Minibinder replacements against Stenotrophomonas ExbD/TolR

The surface covered by the binder consists of several beta strands, nearby loops and one side of a helix on the biopolymer transport protein ExbD/TolR from Stenotrophomonas. It mixes small and branched nonpolar side chains with a tyrosine and some polar and charged groups. The binder is a helical miniprotein of 78 residues.

Target sequence: MSVLVNAEGRYFINDQEVLRNDVESVKRTIVQVAGDDREQTVLLRADARTPYQAVVTVQDALGQLGFRRIAIATAPDVAQ

Starting binder sequence: SSEEEKEKEVKESVLFTVKFFRELVKRGEMEPSKAKKKVLRNLKTLMDLYGVDDELIEWISKMFFEFLEMLKELEKNQ

This is the structural model for those sequences.
């Protein structure tokens, strides 16, 4: 599963935008996309302009949902 | 090739990760001990996900030690 937090702090789950910019809406969308699978690695993508707190918030939300394998990574198209 | 793209993505993600947590510590938004744990876990997850060779593991280890050194400098200057 891929989660993107862009420079404006907007969230995308497998390229599906989370229209409401709050953690509970992000969590609902993550559950909708992942179903019951908590074993998959989640790639949390951000760039240098992304608000740090937004990335931390999503990382914590994934942990609360029970994902054990979460990796922060850059999005090459955005990080340039 | 996909191997070159994988290596590039891993390296960029490692560099982004160490910079990201360094900035959180610098801004006083995360304790250094917590940042060290999160970076270590993140780098291990990246290595497991991409399946890295010994040369890349060594490079990643170097980036982690440099991160620890940068945190020490921040603590001295803060």
């Amino acid at each position: 599963m891929s989660v993107l937090v862009n420079a404006e702090g907007r969230y995308f789950i497998n390229d599906q935008e989370v229209l409401r910019n709050d953690v509970e809406s992000v969590k609902r969308t993550i559950v909708q996309v992942a179903g019951d699978d908590r074993e998959q690695t989640v790639l949390l993508r951000a760039d240098a302009r992304t608000p740090y707190q937004a990335v931390v918030t999503v990382q914590d939300a994934l942990g609360q949902l029970g994902f054990r394998r979460i990796a922060i990574a850059t999005a090459p198209d955005v990080a340039q | 090739s996909s191997e070159e793209e994988k290596e590039k993505e891993v390296k960029e993600s490692v560099l982004f990760t160490v910079k990201f947590f360094r900035e959180l510590v610098k801004r006083g938004e995360m304790e250094p001990s917590k940042a060290k744990k999160k970076v270590l876990r993140n780098l291990k997850t990246l290595m497991d996900l991409y399946g890295v060779d010994d040369e890349l593991i060594e490079w990643i280890s170097k980036m982690f030690f440099e991160f620890l050194e940068m945190l020490k400098e921040l603590e001295k200057n803060q």

All structures and binding effects here are computed estimates, which only experiments could confirm. Each design makes replacements in the best binder so far, called the incumbent, and is compared with it. The first incumbent is the starting binder, which has no reliably predicted position on the target.

The first design puts leucine in place of Phe16, in the binder's first helix, and arginine in place of Leu46, in its second. It ranks lower. Neither it nor the incumbent docks convincingly, so contacts cannot explain the difference.

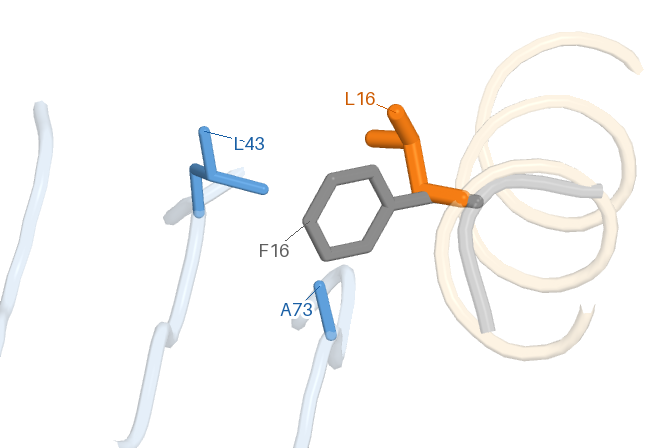
Leucine in place of Phe16 is shown on superimposed binders, with the old side chain gray, the new one orange, and target Leu43 and Ala73 blue. In every panel, a dashed line is a polar contact in that particular model; the text follows the consensus of the predictions, so the two can differ.

With leucine in place of Lys38, in the second helix, predicted binding is essentially unchanged. Removing this positive charge leaves the binder's placement uncertain, and the replacement is not kept.

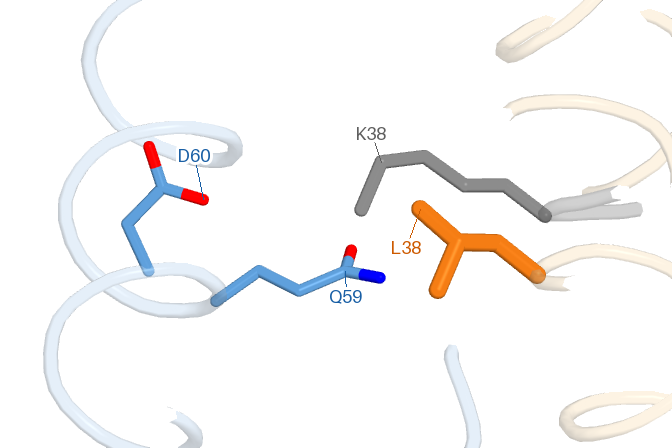
Leucine in place of Lys38 is shown with target Gln59 and Asp60.

Proline in place of Glu29, in the loop after the first helix, comes together with alanine in place of Leu46. Computed binding goes down. Proline restricts the backbone and alanine removes nonpolar bulk, but there is no dependable complex to show whether either matters.

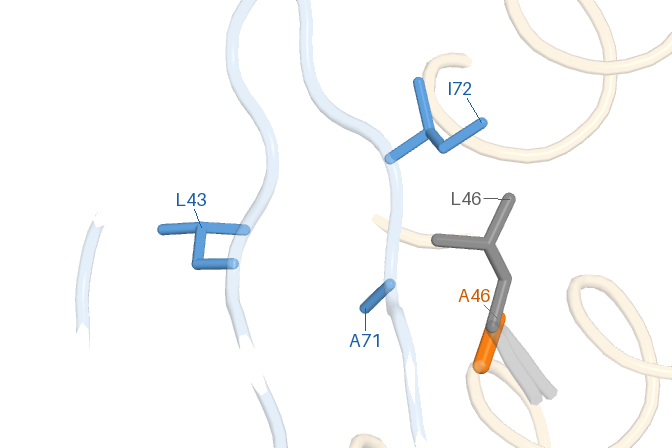
Alanine in place of Leu46 is shown with target Leu43, Ala71 and Ile72.

A design with asparagine in place of Glu23, in the first helix, and arginine in place of Leu46 is predicted to bind worse. Its docking is again unresolved. Every design lacking the binder's Leu46 has ranked lower, which suggests the leucine is useful, although each also carries another replacement.

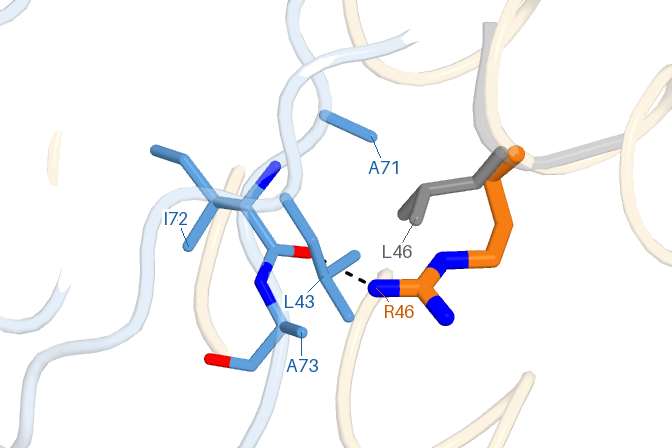
Arginine in place of Leu46 is shown with target Leu43, Ala71, Ile72 and Ala73.

Isoleucine in place of Phe20, in the first helix, ranks far higher and gives a new incumbent. The binder now has a well-defined position, with its Ile20 resting against target Tyr52 and Ile72. A compact branched side chain probably fits between the target's helix and strand, where an aromatic ring may be too bulky.

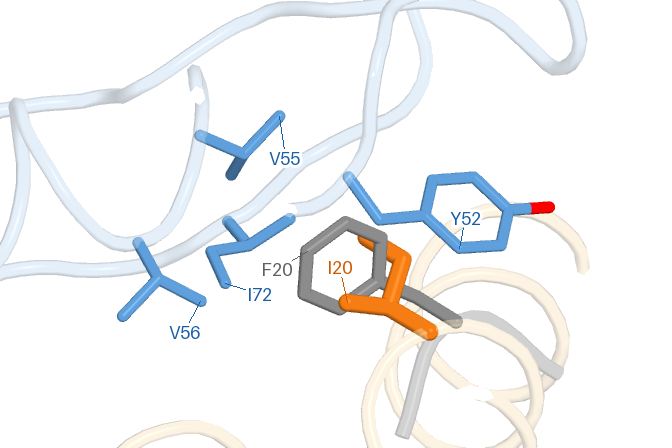
Isoleucine in place of Phe20 is shown with target Tyr52, Val55, Val56 and Ile72.

With leucine in place of the neighbouring Phe21, predicted binding is reduced. The phenylalanine lies against target Val56 and Ile72, whereas leucine only grazes Ile72, and binder Glu29 loses its hydrogen bond to target Gln53. New contacts from binder Leu24 to target Val56 and from binder Leu49 to target Leu43 apparently fail to make up for the ring's reach. Phe21 stays.

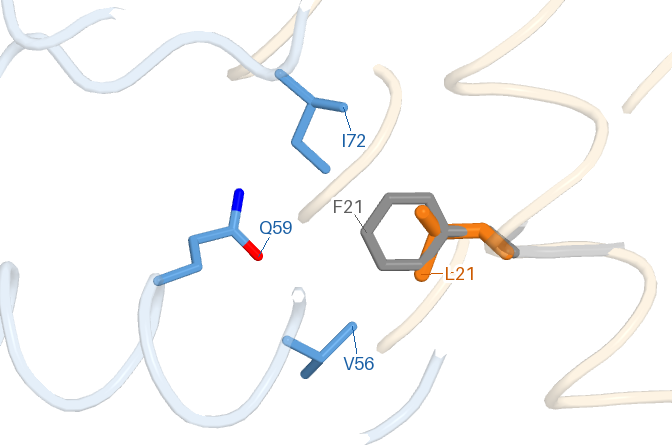
Leucine in place of Phe21 is shown with target Val56, Gln59 and Ile72.

The next design has arginine in place of both Lys19 and Phe21, and computed binding goes down sharply. The binder no longer docks reliably. Its Lys19 only brushes target Tyr52 in the incumbent, so the likelier cause is the charge introduced at position 21, facing the target's nonpolar Val56 and Ile72.

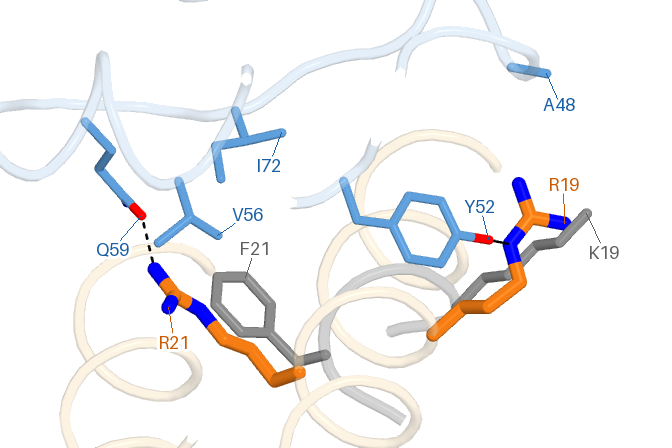
Arginines in place of Lys19 and Phe21 are shown with target Ala48, Tyr52, Val56, Gln59 and Ile72.

Phenylalanine in place of Ser13, in the first helix, is paired with valine in place of Tyr50, in the second. The design ranks far lower and loses its defined position. In the incumbent, Ser13 sits against target Ala73 and hydrogen bonds to the backbone of target Thr74, while binder Tyr50 hardly reaches target Leu43 and Arg45. A ring at position 13 cannot make that bond and may crowd the strand, though the valine could also contribute.

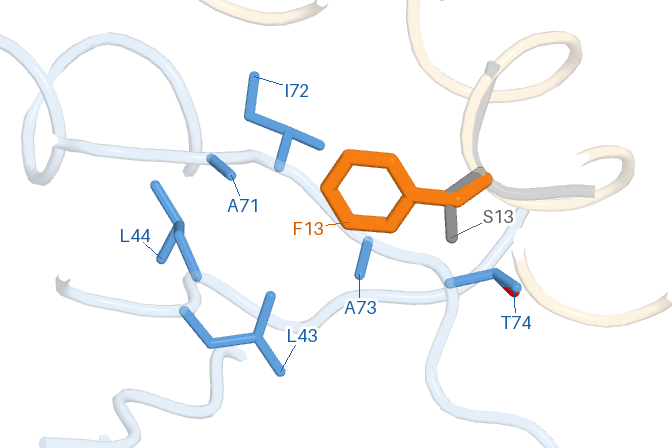
Phenylalanine in place of Ser13 is shown on superimposed binders, with target residues including Ile72, Ala73 and Thr74.

With glutamine in place of Glu9 and alanine in place of Leu24, both in the first helix, predicted binding is improved. Position 9 exchanges a salt bridge with target Arg45 for a hydrogen bond to the backbone of target Thr74. At position 24, alanine keeps the leucine's contact with target Tyr52 but gives up Gln53.

The surrounding contacts shift too. Binder Ile20, Phe21 and Arg27 gain contacts with target Val55, Gln59 and Tyr52, respectively. Binder Phe21 and Met30 leave target Val56, and binder Glu29 loses its hydrogen bond to target Gln53. The smaller alanine may let the helix settle differently, but neither replacement can be credited alone. Both are carried forward with Ile20.

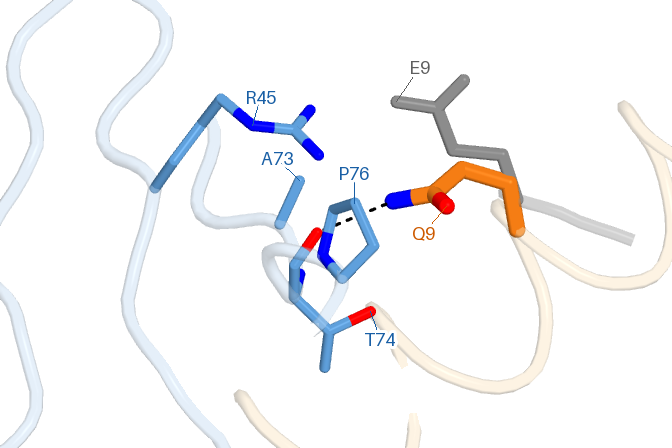
Glutamine in place of Glu9 is shown with target Arg45, Ala73, Thr74 and Pro76.

A design with isoleucine in place of Glu23 and tyrosine in place of Thr45 is predicted to bind far worse. Position 23 still meets target Tyr52, and position 45, in the second helix, still lies along target Arg69, Ile70 and Ala71. Binder Phe21 loses target Gln59, while binder Leu49 gains target Leu43. These modest changes do not explain so large a drop.

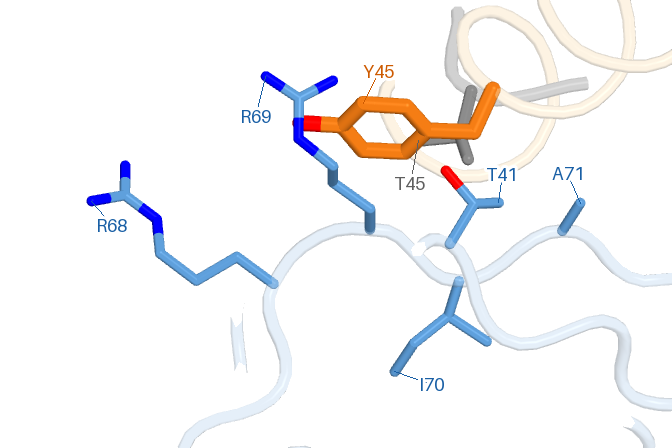
Tyrosine in place of Thr45 is shown with target Thr41, Arg68, Arg69, Ile70 and Ala71.

Leucine in place of Glu12, in the first helix, and tryptophan in place of Glu29 leave predicted binding about the same. Either residue at position 12 only skims target Thr74. The tryptophan covers target Tyr52 and Gln53 but lacks the glutamate's hydrogen bond to Tyr52. That tyrosine also gains contact with binder Lys19 and loses binder Ala24 and Arg27. Gains and losses seem to cancel, and the incumbent stays.

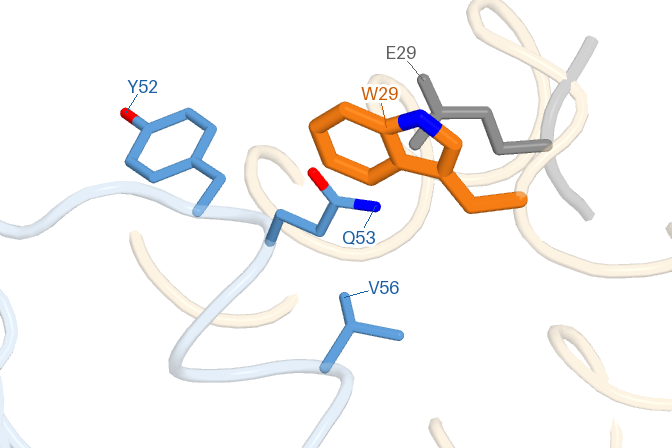
Tryptophan in place of Glu29 is shown with target Tyr52, Gln53 and Val56.

Aspartate in place of Glu23 ranks about level with the incumbent. The shorter side chain keeps both the negative charge and the contact with target Tyr52, so its exact length appears to matter little. Glu23 is retained.

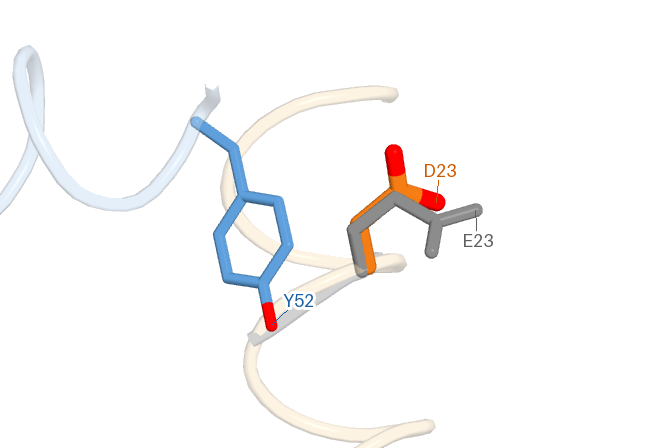
Aspartate in place of Glu23 is shown with target Tyr52.

With glutamine in place of Phe21 and aspartate in place of Glu29, predicted binding is greatly reduced, and the docking becomes uncertain. The incumbent's Phe21 presses against target Gln59 and Ile72, and its Glu29 touches and hydrogen bonds to target Tyr52. Aspartate may be too short for that bond, but loss of the ring would also fit the earlier results at position 21.

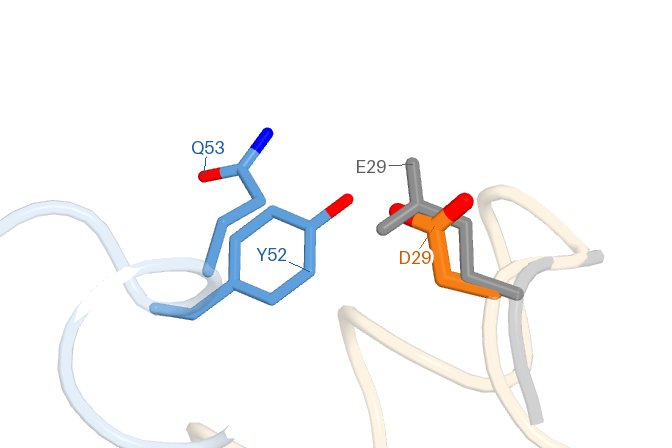
Aspartate in place of Glu29 is shown on superimposed binders, with target Tyr52 and Gln53.

Valine in place of Ser13 sends computed binding down steeply, leaving no trustworthy complex. Valine lacks the hydroxyl that can bond to the backbone of target Thr74, and it adds a branch beside target Ala73. This single replacement suggests that the site needs a small polar side chain, in line with the Phe13 design.

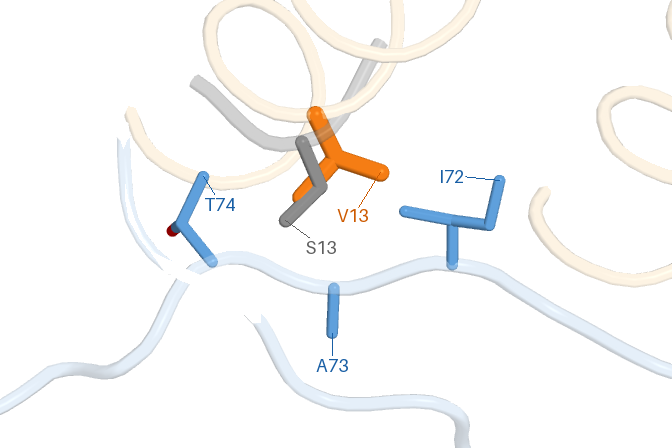
Valine in place of Ser13 is shown with target Ile72, Ala73 and Thr74.

Tryptophan in place of Ile20 ranks far lower. The isoleucine nestles against target Tyr52 and Val55, whereas the tryptophan design cannot be placed with confidence. Phenylalanine here gives the same uncertainty, which supports the idea of a space too tight for aromatic rings.

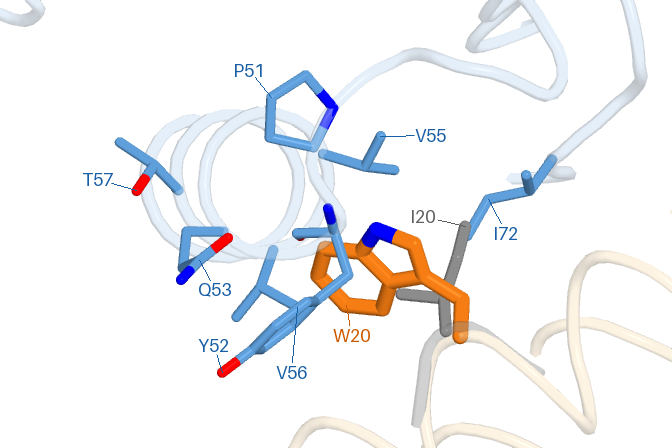
Tryptophan in place of Ile20 is shown on superimposed binders, with target residues including Tyr52, Val55, Val56 and Ile72.

With isoleucine in place of both Phe16 and Thr17, the design is predicted to bind worse. The phenylalanine spans target Ala46, Asp47, Ala48, Ile72 and Thr74, of which isoleucine keeps only Asp47 and Thr74. Position 17 makes fuller contact with target Ile72, and binder Lys19 gains a hydrogen bond to the backbone of target Ala48. However, binder Phe21 loses target Gln59 and binder Leu46 loses target Ala71. The ring's broad coverage is plausibly the main loss, though it is not tested separately.

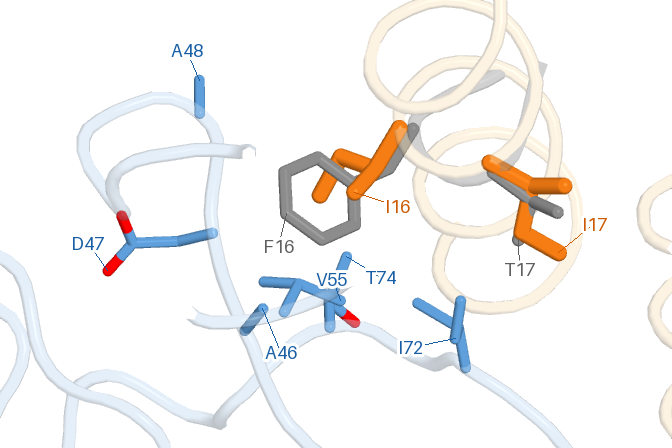
Isoleucines in place of Phe16 and Thr17 are shown with target Ala46, Asp47, Ala48, Val55, Ile72 and Thr74.

Histidine in place of Arg27, in the first helix, is combined with phenylalanine in place of Asn42, in the second. Computed binding goes up, and both are kept. The histidine preserves contact with target Tyr52 and adds a hydrogen bond to it. The asparagine hydrogen bonds to target Gln59 and touches Ile72, while the phenylalanine lies across target Gln59, Ile70 and Ile72. Binder Lys38 gives up a salt bridge with target Asp60 to contact and hydrogen bond to Gln59. Wider nonpolar coverage and the new hydrogen bonds may both help, but their shares are unknown.

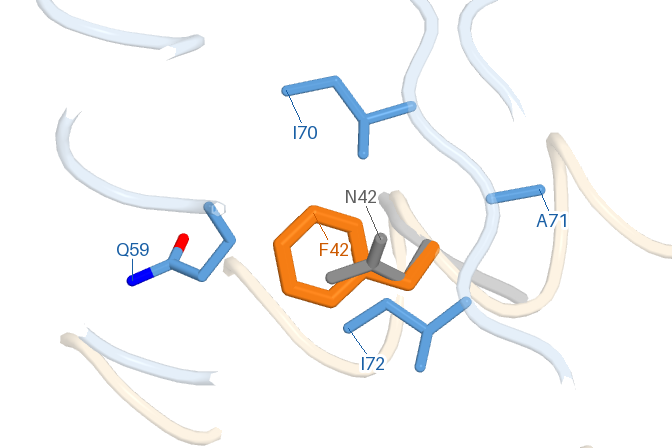
Phenylalanine in place of Asn42 is shown with target Gln59, Ile70, Ala71 and Ile72.

This design is the best overall, ranking far higher than the start and forming a confidently predicted interface. It carries the replacements Gln9, Ile20, Ala24, His27 and Phe42.

Final binder sequence: SSEEEKEKQVKESVLFTVKIFREAVKHGEMEPSKAKKKVLRFLKTLMDLYGVDDELIEWISKMFFEFLEMLKELEKNQ

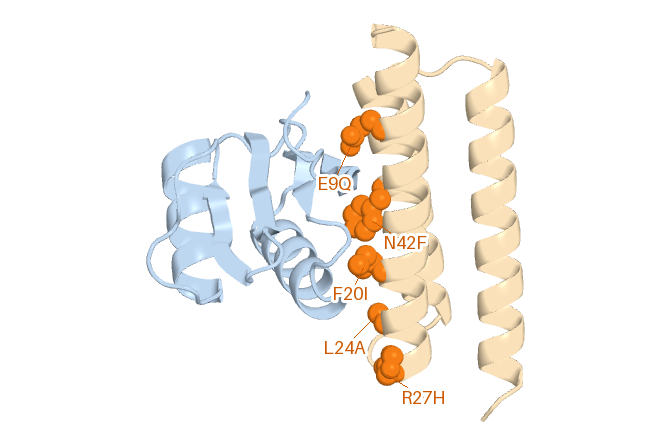
The whole final complex is shown with the target pale blue, the binder pale orange, and side chains that differ from the start as orange spheres.

For this target, the predictions favor a nonpolar core around its Ile72 and Val55. The binder supplies a compact branched side chain at position 20 and aromatic rings at 21 and, judging from paired replacements, at 16 and 42. Along the target's strands, binder Thr45, Leu46 and Leu49 extend the packing, and binder Asp48 forms a salt bridge with target Arg69.

Around that core, the favored design offers hydrogen bonding partners: a small Ser13 and Gln9 for the backbone of target Thr74, His27 and Glu29 for target Tyr52, and Lys38 for target Gln59. The predictions argue against aromatic bulk at binder position 20, a larger nonpolar residue at 13, and loss of the ring at 21. Less directly, they also discourage aliphatic replacements at 16, removal of Leu46, and the combination of isoleucine at 23 with tyrosine at 45.